# Designing a minibinder for the DUF3806 domain-containing protein of *Prauserella shujinwangii*

Target sequence: MSAGDMASAMRDRAGSFVAAQAAAGRSFTWEPAEVSRLDGVIEAFVRAEPDSAAEHDMVMSMGSYLGELLVAQAGGRWSYDQESSAATVLLPNGLVAYPHNKVAKRLHHGGDHSLFSYFWYATTRQLLPGSASRDCA

Starting binder sequence: MKELSDEEVDEKFEELLEELKEMAETGKFDEEKYASIIKKLFKLAERYPEIAAGKGKEIDRVLIKILASNKNFSDKFDEYFFR

Computed backbone of the complex, before any changes:
């Protein structure tokens, strides 16, 4: 899949998140400030005791939405990691975000994986000069 | 952390932010102390994101100065947030 096809697929999946929230009576825009609401959405979702299919749908739709906001706010671009078979957002300083995996960790491991804190750090980190240490191990 | 009123949260943010501002202004870094302050600040922001958003640009300015001044901080924070 080309980079353009990946970006288009991720935008469509992010749109599914927005549509699902609208159907539930919650309006989401594409403004970066919306990230502050995502942890609360996850908490309510977990309390409703979703099945594994619902969890997968949330991970893919919200993860794509989070990734879209990283693209827009932090200057990232969608890419693909062959080793993990995952869509990624490559950030300008060289950090690689895995937004679907981050949503999955928030879902399963709780508030130590806050999506808001992750997004805040990721975007602010790009304002520093120079490249991230990749631990070129 | 027990539940705090909005005013208590605001005071906690201001206390932590003042400690960070002093570190940024003096340039005197005790790595363990200042890493602790930064972790407390981010944990508070994770818990109370609406109040944190109201302080966002000031926090960002101070954080950028600290992270730019010490690569060890930026490496540790990269590892923590991107884990």
């Amino acid at each position: 899949m080309s980079a353009g096809d990946m970006a288009s697929a991720m935008r469509d999946r992010a749109g599914s998140f927005v549509a699902a929230q609208a159907a539930a009576g919650r309006s989401f825009t594409w403004e970066p400030a919306e990230v502050s609401r995502l942890d609360g959405v996850i908490e309510a979702f977990v309390r409703a005791e979703p099945d594994s299919a619902a969890e997968h749908d949330m991970v893919m739709s919200m993860g794509s939405y989070l990734g879209e906001l990283l693209v827009a706010q932090a200057g990232g671009r969608w890419s693909y990691d062959q080793e993990s078979s995952a869509a990624t957002v490559l950030l300008p300083n060289g950090l690689v975000a895995y937004p679907h995996n981050k949503v999955a960790k928030r879902l399963h491991h709780g508030g130590d994986h806050s999506l808001f804190s992750y997004f805040w750090y990721a975007t602010t980190r790009q304002l520093l000069p120079g490249s991230a240490s990749r631990d070129c191990a | 952390m027990k539940e705090l009123s909005d005013e208590e949260v605001d005071e906690k943010f201001e206390e932590l932010l003042e400690e960070l501002k002093e570190m940024a202004e003096t340039g005197k870094f005790d790595e363990e102390k200042y890493a602790s302050i930064i972790k407390k600040l981010f944990k508070l922001a994770e818990r109370y994101p609406e109040i944190a958003a109201g302080k966002g640009k000031e926090i960002d300015r101070v954080l950028i100065k600290i992270l730019a001044s010490n690569k060890n901080f930026s490496d540790k924070f990269d590892e923590y947030f991107f884990r």

All structures and binding effects here are computed estimates, and none has been tested by experiment.

## Binder helices 3 and 4

Problem: Is the Leu63→Met, Phe82→Gln variant predicted to bind better than, worse than, or the same as the baseline (the best design so far, initially the starting binder)?

Solution: Much worse, with no reliable placement on the target. In the baseline, Leu63 rests against target Thr124, while Phe82 fills a largely hydrophobic patch formed by target Leu91, Leu95, Val96, Ala97, Tyr118, Tyr121 and Ala122. Polar glutamine probably suits that patch poorly, though either edit could be responsible.

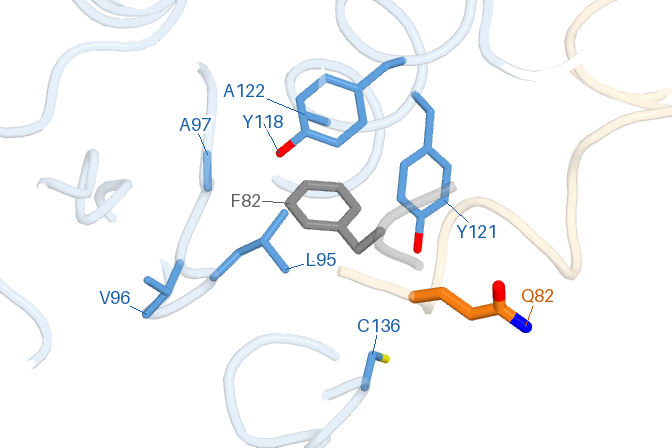
Phe82→Gln with target Leu95, Tyr118 and Tyr121; close-ups show the old side chain in gray, the new in orange and target residues in blue. Throughout, dashed lines are the polar contacts of just the one model drawn; only those that persist from model to model count as bonds in the text.

Problem: Is Ser74→Asp predicted to harm or help the complex?

Solution: Very harmful; the binder no longer docks convincingly. Ser74, on helix 4, only grazes target Tyr121 and Arg125. An acid near an arginine might seem attractive, and these light contacts do not explain the loss.

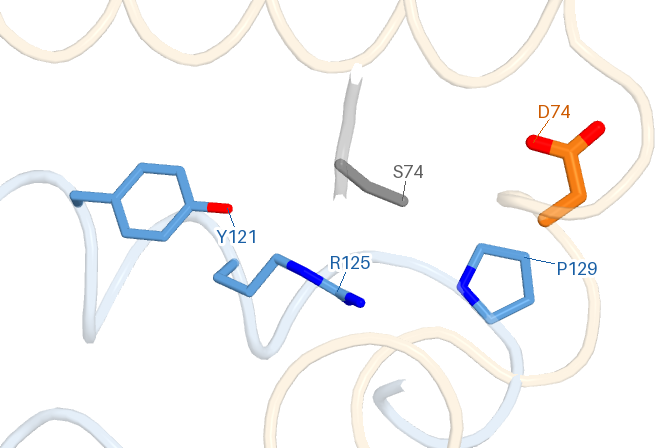
Ser74→Asp, overlaid on the earlier pose, with target Tyr121, Arg125 and Pro129.

Problem: Is Ala68→Leu a predicted improvement over the baseline?

Solution: No, it is a large step backward, leaving no dependable pose. Ala68, on helix 3, just brushes target Leu128. Leucine could offer more hydrophobic contact, but there may be no room for it.

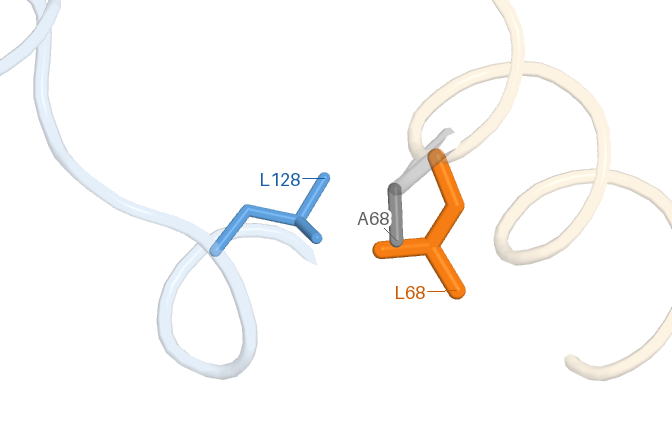
Ala68→Leu with target Leu128.

Problem: Do Ile64→Tyr and Phe82→Tyr together make the binder less effective in the model?

Solution: Yes, far less effective, and its placement becomes uncertain. Ile64 normally nestles against target Thr124, Leu127 and Leu128. Tyrosine adds bulk there and brings a hydroxyl to the hydrophobic patch around binder position 82. Either change could be costly.

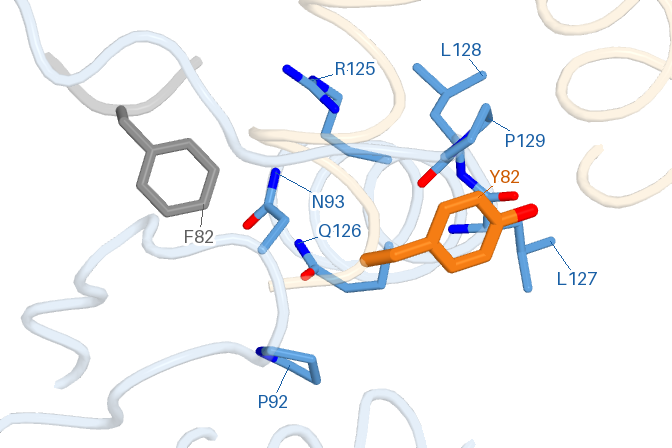
Phe82→Tyr, overlaid on the earlier pose, with target Pro92, Asn93 and Arg125 through Pro129.

Problem: Is the Gly56→Lys, Phe82→Leu variant predicted to bind better, worse, or the same?

Solution: Much better, and it becomes the baseline. Gly56 makes no lasting contact, whereas Lys56 lies against target Trp120, plausibly using its long hydrocarbon stem. Leu82 covers less of the patch than phenylalanine but keeps target Leu95, Ala97, Tyr121 and Ala122, and its backbone now hydrogen-bonds to that of target Tyr98. Elsewhere, binder Glu46 comes to rest on target Phe116. The gain belongs to the pair, since neither edit is tested alone.

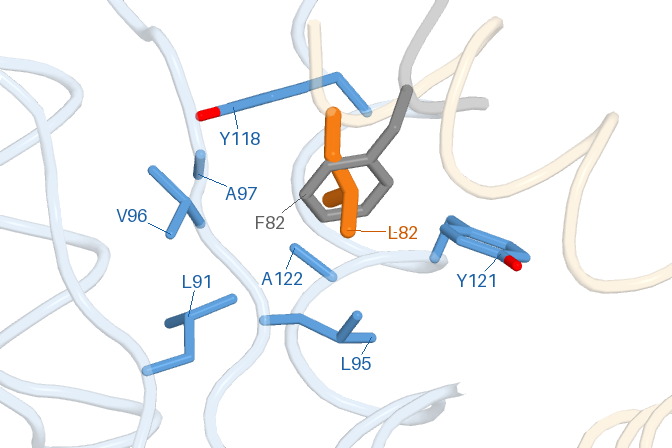
Phe82→Leu with target Leu95, Ala97, Tyr118, Tyr121 and Ala122.

## Binder helices 2 and 4

Problem: Is Glu46→Leu expected to be harmful or helpful?

Solution: Neither; it is roughly neutral and is not kept. Glu46, on helix 2, touches target Phe116 and hydrogen-bonds to target Ser114, but sits near the like charges of target Asp39 and Glu43. Leucine removes both the repulsion and the hydrogen bond while touching target Ser36 and Phe116. The gains and losses seem to cancel.

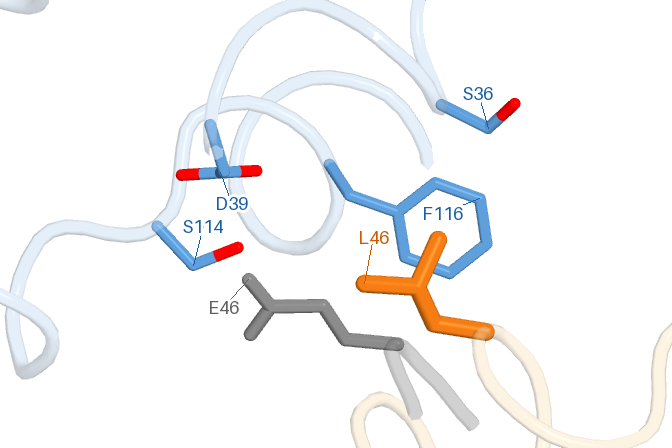
Glu46→Leu with target Ser36, Asp39, Ser114 and Phe116.

Problem: Does Asp78→Lys improve on the baseline's predicted binding?

Solution: No, it is a major setback. Asp78, on helix 4, touches target Leu95, hydrogen-bonds to target Tyr121 and forms a salt bridge with target Arg125. Lysine loses all of this and meets target Ala137 instead as the binder shifts. Putting a positive charge beside the arginine is a likely cause.

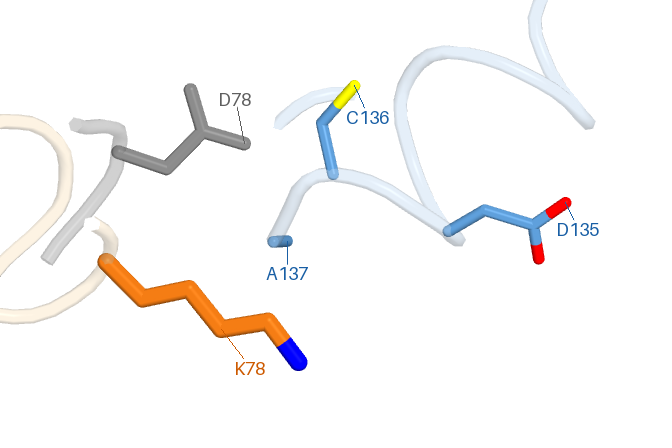
Asp78→Lys, with the old binder overlaid on the new pose, beside target Asp135, Cys136 and Ala137.

Problem: Does Phe81→Arg render the binder less effective in the prediction?

Solution: Yes, much less effective. Phe81 lies against target Ser117 and Tyr121. Arginine still touches the tyrosine and hydrogen-bonds to the serine's backbone, but binder Asp78 loses its backbone hydrogen bond to that tyrosine. A flexible, charged side chain apparently substitutes poorly for the phenyl ring.

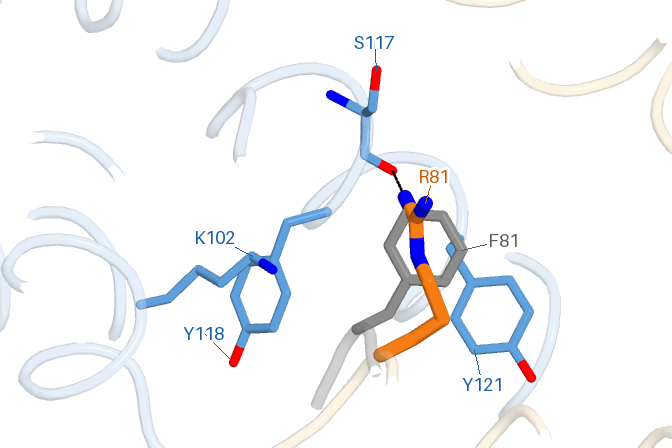
Phe81→Arg with target Lys102, Ser117, Tyr118 and Tyr121.

Problem: Is the Glu46→Ala variant predicted to bind better, worse, or the same?

Solution: Better, so Ala46 joins Lys56 and Leu82 in the baseline. Alanine gives up the hydrogen bond to target Ser114 but keeps contact with target Phe116 and escapes the nearby acids. Binder Phe42 also gains a backbone hydrogen bond to target Ser117. Leucine removes the charge too, without a net benefit, so small size probably matters, perhaps by letting helix 2 settle closer.

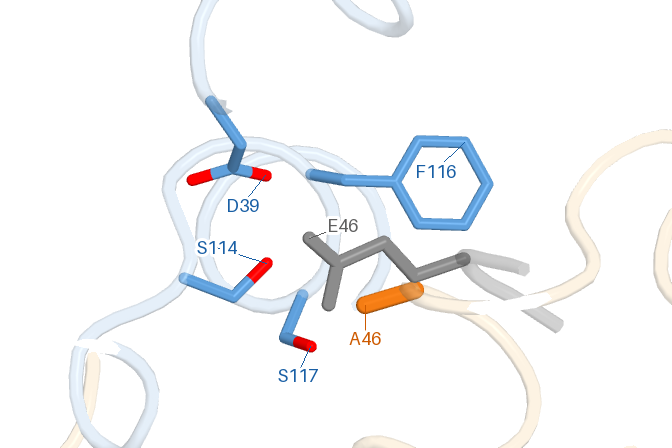
Glu46→Ala with target Asp39, Ser114, Phe116 and Ser117.

## Binder helix 3 and the C-terminal end

Problem: Are Ile64→Tyr and Phe81→Trp together predicted to harm or help?

Solution: Harmful. Tyr64 keeps target Leu128 but loses target Thr124 and Leu127, while Trp81 has the same partners as phenylalanine. Binder Lys56 also loses a hydrogen bond to target Thr124. The contacts suggest that tyrosine fits helix 3 poorly against the target, though tryptophan may share the blame.

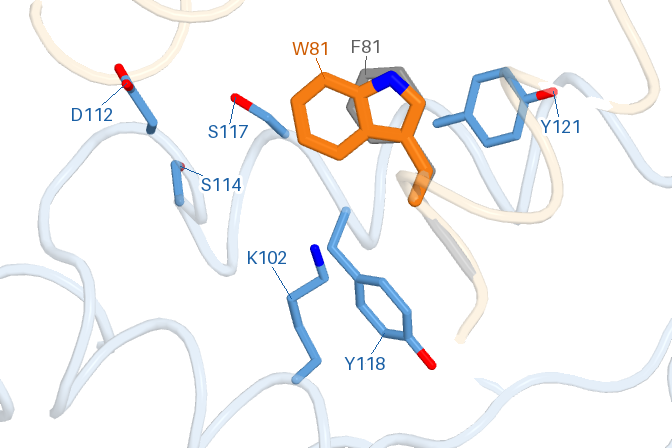
Phe81→Trp with target Lys102, Ser117, Tyr118 and Tyr121.

Problem: Is Leu67→Val an improvement in modelled binding?

Solution: No, it is far worse. Leu67 reaches from helix 3 to target Tyr121, whereas the shorter valine touches target Arg125 and Leu128 instead. Reaching the tyrosine seems to matter, and valine's lower helix propensity may add to the cost.

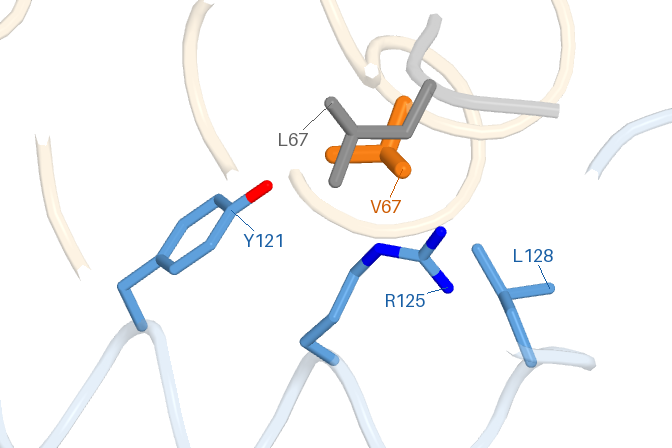
Leu67→Val with target Tyr121, Arg125 and Leu128.

Problem: Do Gly54→Val and Arg83→Asn make the binder less effective, as modelled?

Solution: Yes, less effective. Neither residue at binder position 54 holds a steady target contact. The terminal Arg83 lies against target Tyr98 and hydrogen-bonds to it, while asparagine offers only backbone hydrogen bonds to target Asn101 and Lys105. Losing the tyrosine may explain the decline, but valine could also disturb helix 3.

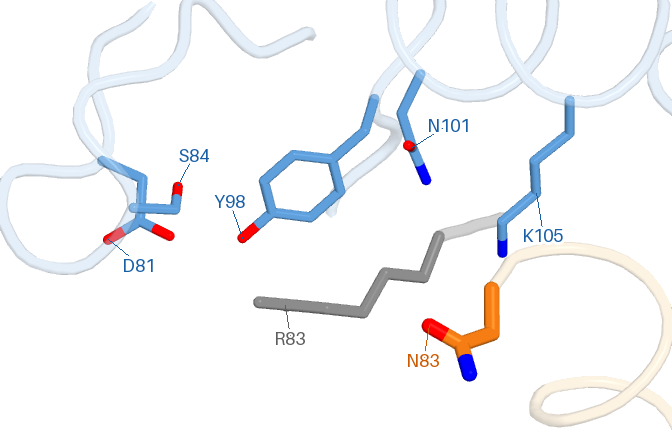
Arg83→Asn with target Tyr98, Asn101 and Lys105.

Problem: Is the Glu50→Gly, Ile64→Leu variant expected to bind better, worse, or the same?

Solution: About the same, so the baseline stands. Binder position 50 stays clear of the target, and Leu64 preserves isoleucine's contacts with target Thr124, Leu127 and Leu128. This site appears to accept another aliphatic side chain of the same size.

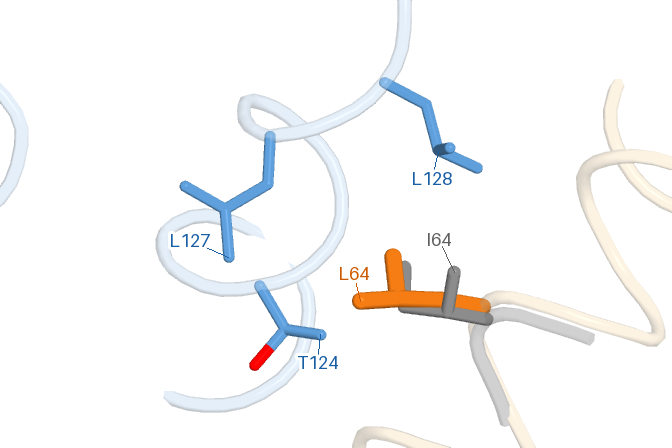
Ile64→Leu with target Thr124, Leu127 and Leu128.

Problem: Is Leu63→Asp harmful or helpful to the predicted complex?

Solution: Very harmful. Both side chains only skim target Thr124, but the neighbors suffer: binder Ile64 loses that threonine, and binder Leu67 loses target Tyr121. A charge among these hydrophobic residues may unsettle how helix 3 sits.

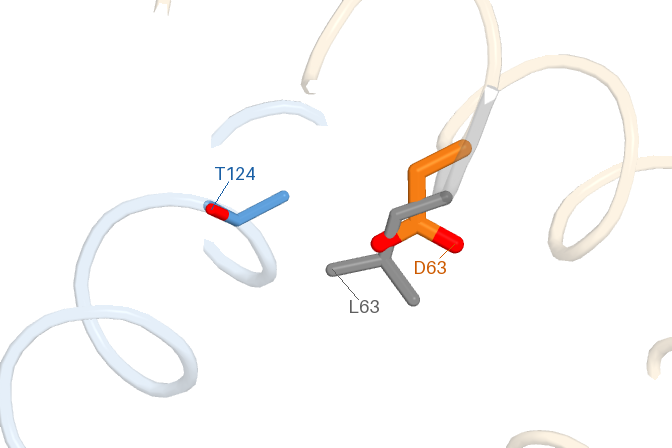
Leu63→Asp with target Thr124.

## The binder's contacts around target Trp120 and Tyr121

Problem: Is the Ala52→Leu, Asp78→Trp variant a predicted improvement?

Solution: No, it falls far behind. Ala52, on helix 3, touches target Trp120, a contact that leucine loses. Trp78 spreads over target Leu95, Ala97, Tyr118, Tyr121 and Ala122 but gives up aspartate's hydrogen bonds and salt bridge. Although binder Asp75 now pairs with target Arg125, the new contacts evidently do not offset the combined losses.

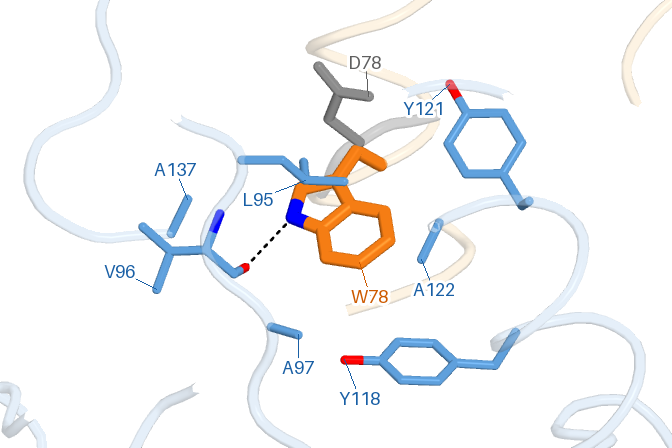
Asp78→Trp with target Leu95, Ala97, Tyr118, Tyr121 and Ala122.

Problem: Are Phe42→Met and Leu82→Ala expected to make the binder less effective?

Solution: Yes, far less effective, and the pose moves. Phe42, on helix 2, spans target Ser117, Trp120 and Tyr121, while methionine touches only the serine. Ala82 retains only target Tyr121 and loses the backbone bond to target Tyr98. Both edits remove hydrophobic contact, so both may contribute.

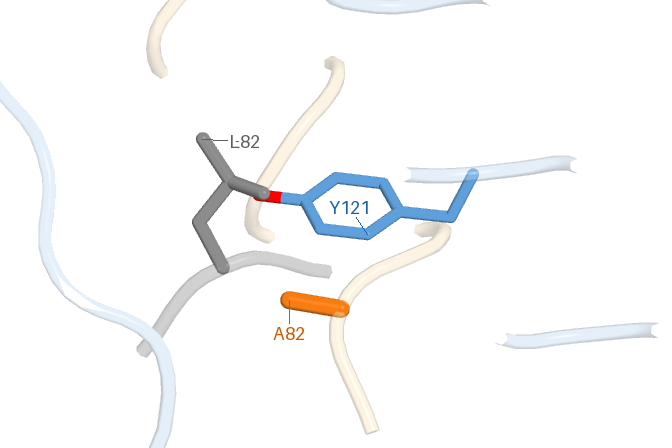
Leu82→Ala, with the old binder overlaid on the new pose, beside target Tyr121.

Problem: Is the Ala46→Ser, Asp78→Asn variant predicted to bind better, worse, or the same?

Solution: Much worse. Ser46 still touches target Phe116. Asn78 keeps a hydrogen bond to target Tyr121 and touches target Leu95 and Arg125, but cannot form a salt bridge. The missing charge is a plausible cause, although serine's effect is not isolated.

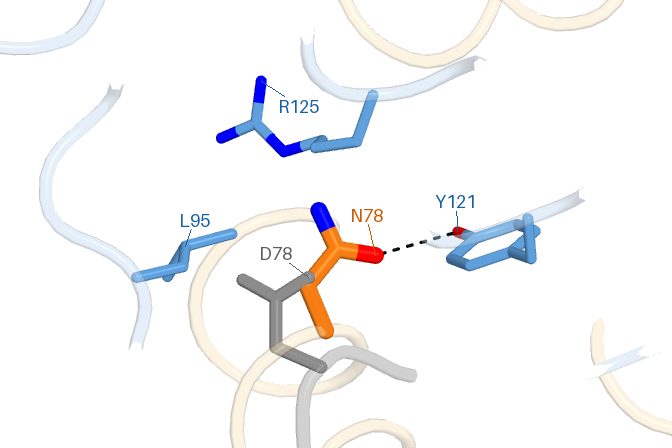
Asp78→Asn with target Leu95, Tyr121 and Arg125.

Problem: Do Ala45→His and Asp78→Met harm or help the modelled complex?

Solution: They harm it greatly, and no trustworthy pose emerges. Ala45, on helix 2, sits against target Trp120, where histidine may be too bulky. Methionine cannot reproduce aspartate's pairing with target Arg125. Either could account for the result.

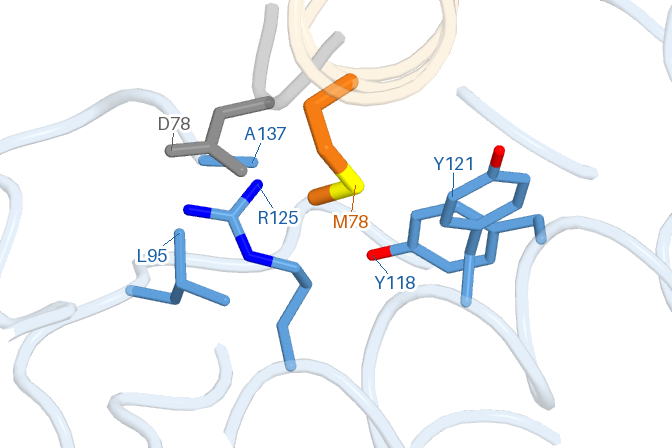
Asp78→Met with target Leu95, Tyr118, Tyr121 and Arg125.

## What the target asks of a binder

The best design carries Glu46→Ala, Gly56→Lys and Phe82→Leu. It has a confidently modelled interface and is predicted to bind far better than the starting binder.

Final binder sequence: MKELSDEEVDEKFEELLEELKEMAETGKFDEEKYASIIKKLFKLAARYPEIAAGKKKEIDRVLIKILASNKNFSDKFDEYFLR

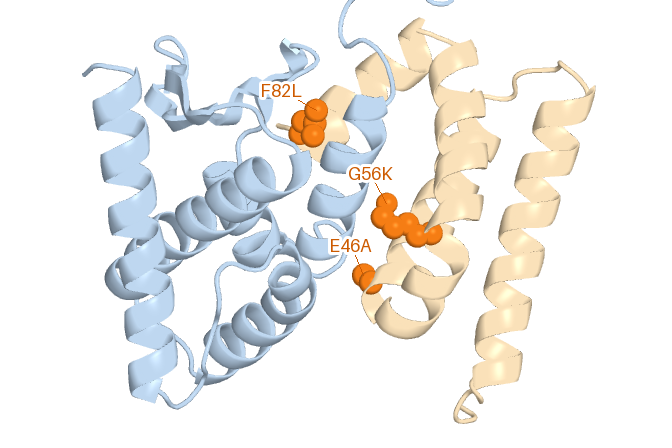
The whole final complex, with the target in pale blue, the binder in pale orange and the side chains that differ from the start as orange spheres.

The predictions favor hydrophobic cover for the target helix bearing Phe116, Trp120 and Tyr121. Binder Phe42, Leu67, Phe77 and Phe81 surround the tyrosine, and the single edits support leucine's reach at 67 and an uncharged ring at 81. Small alanines at binder positions 45, 46 and 52 fit against the target's phenylalanine and tryptophan. Medium-sized aliphatic residues appear to suit binder position 64, facing target Leu127 and Leu128, and position 82, facing target Leu95 and Ala97.

Among polar contacts, the models favor keeping binder Asp78 paired with target Tyr121 and Arg125, since every variant replacing it fares far worse. The best design also places Lys56 and Asp60 against target Trp120 and Thr124, Lys43 beside target Asp112, and Arg83 against target Tyr98, though their separate contributions are untested.

The predictions argue against acids at binder positions 46, 63 and 74, positive charges at 78 and 81, and extra bulk at 68. Less certainly, because the edits come in pairs, they disfavor tyrosine at 64 and polar or very small side chains at 82.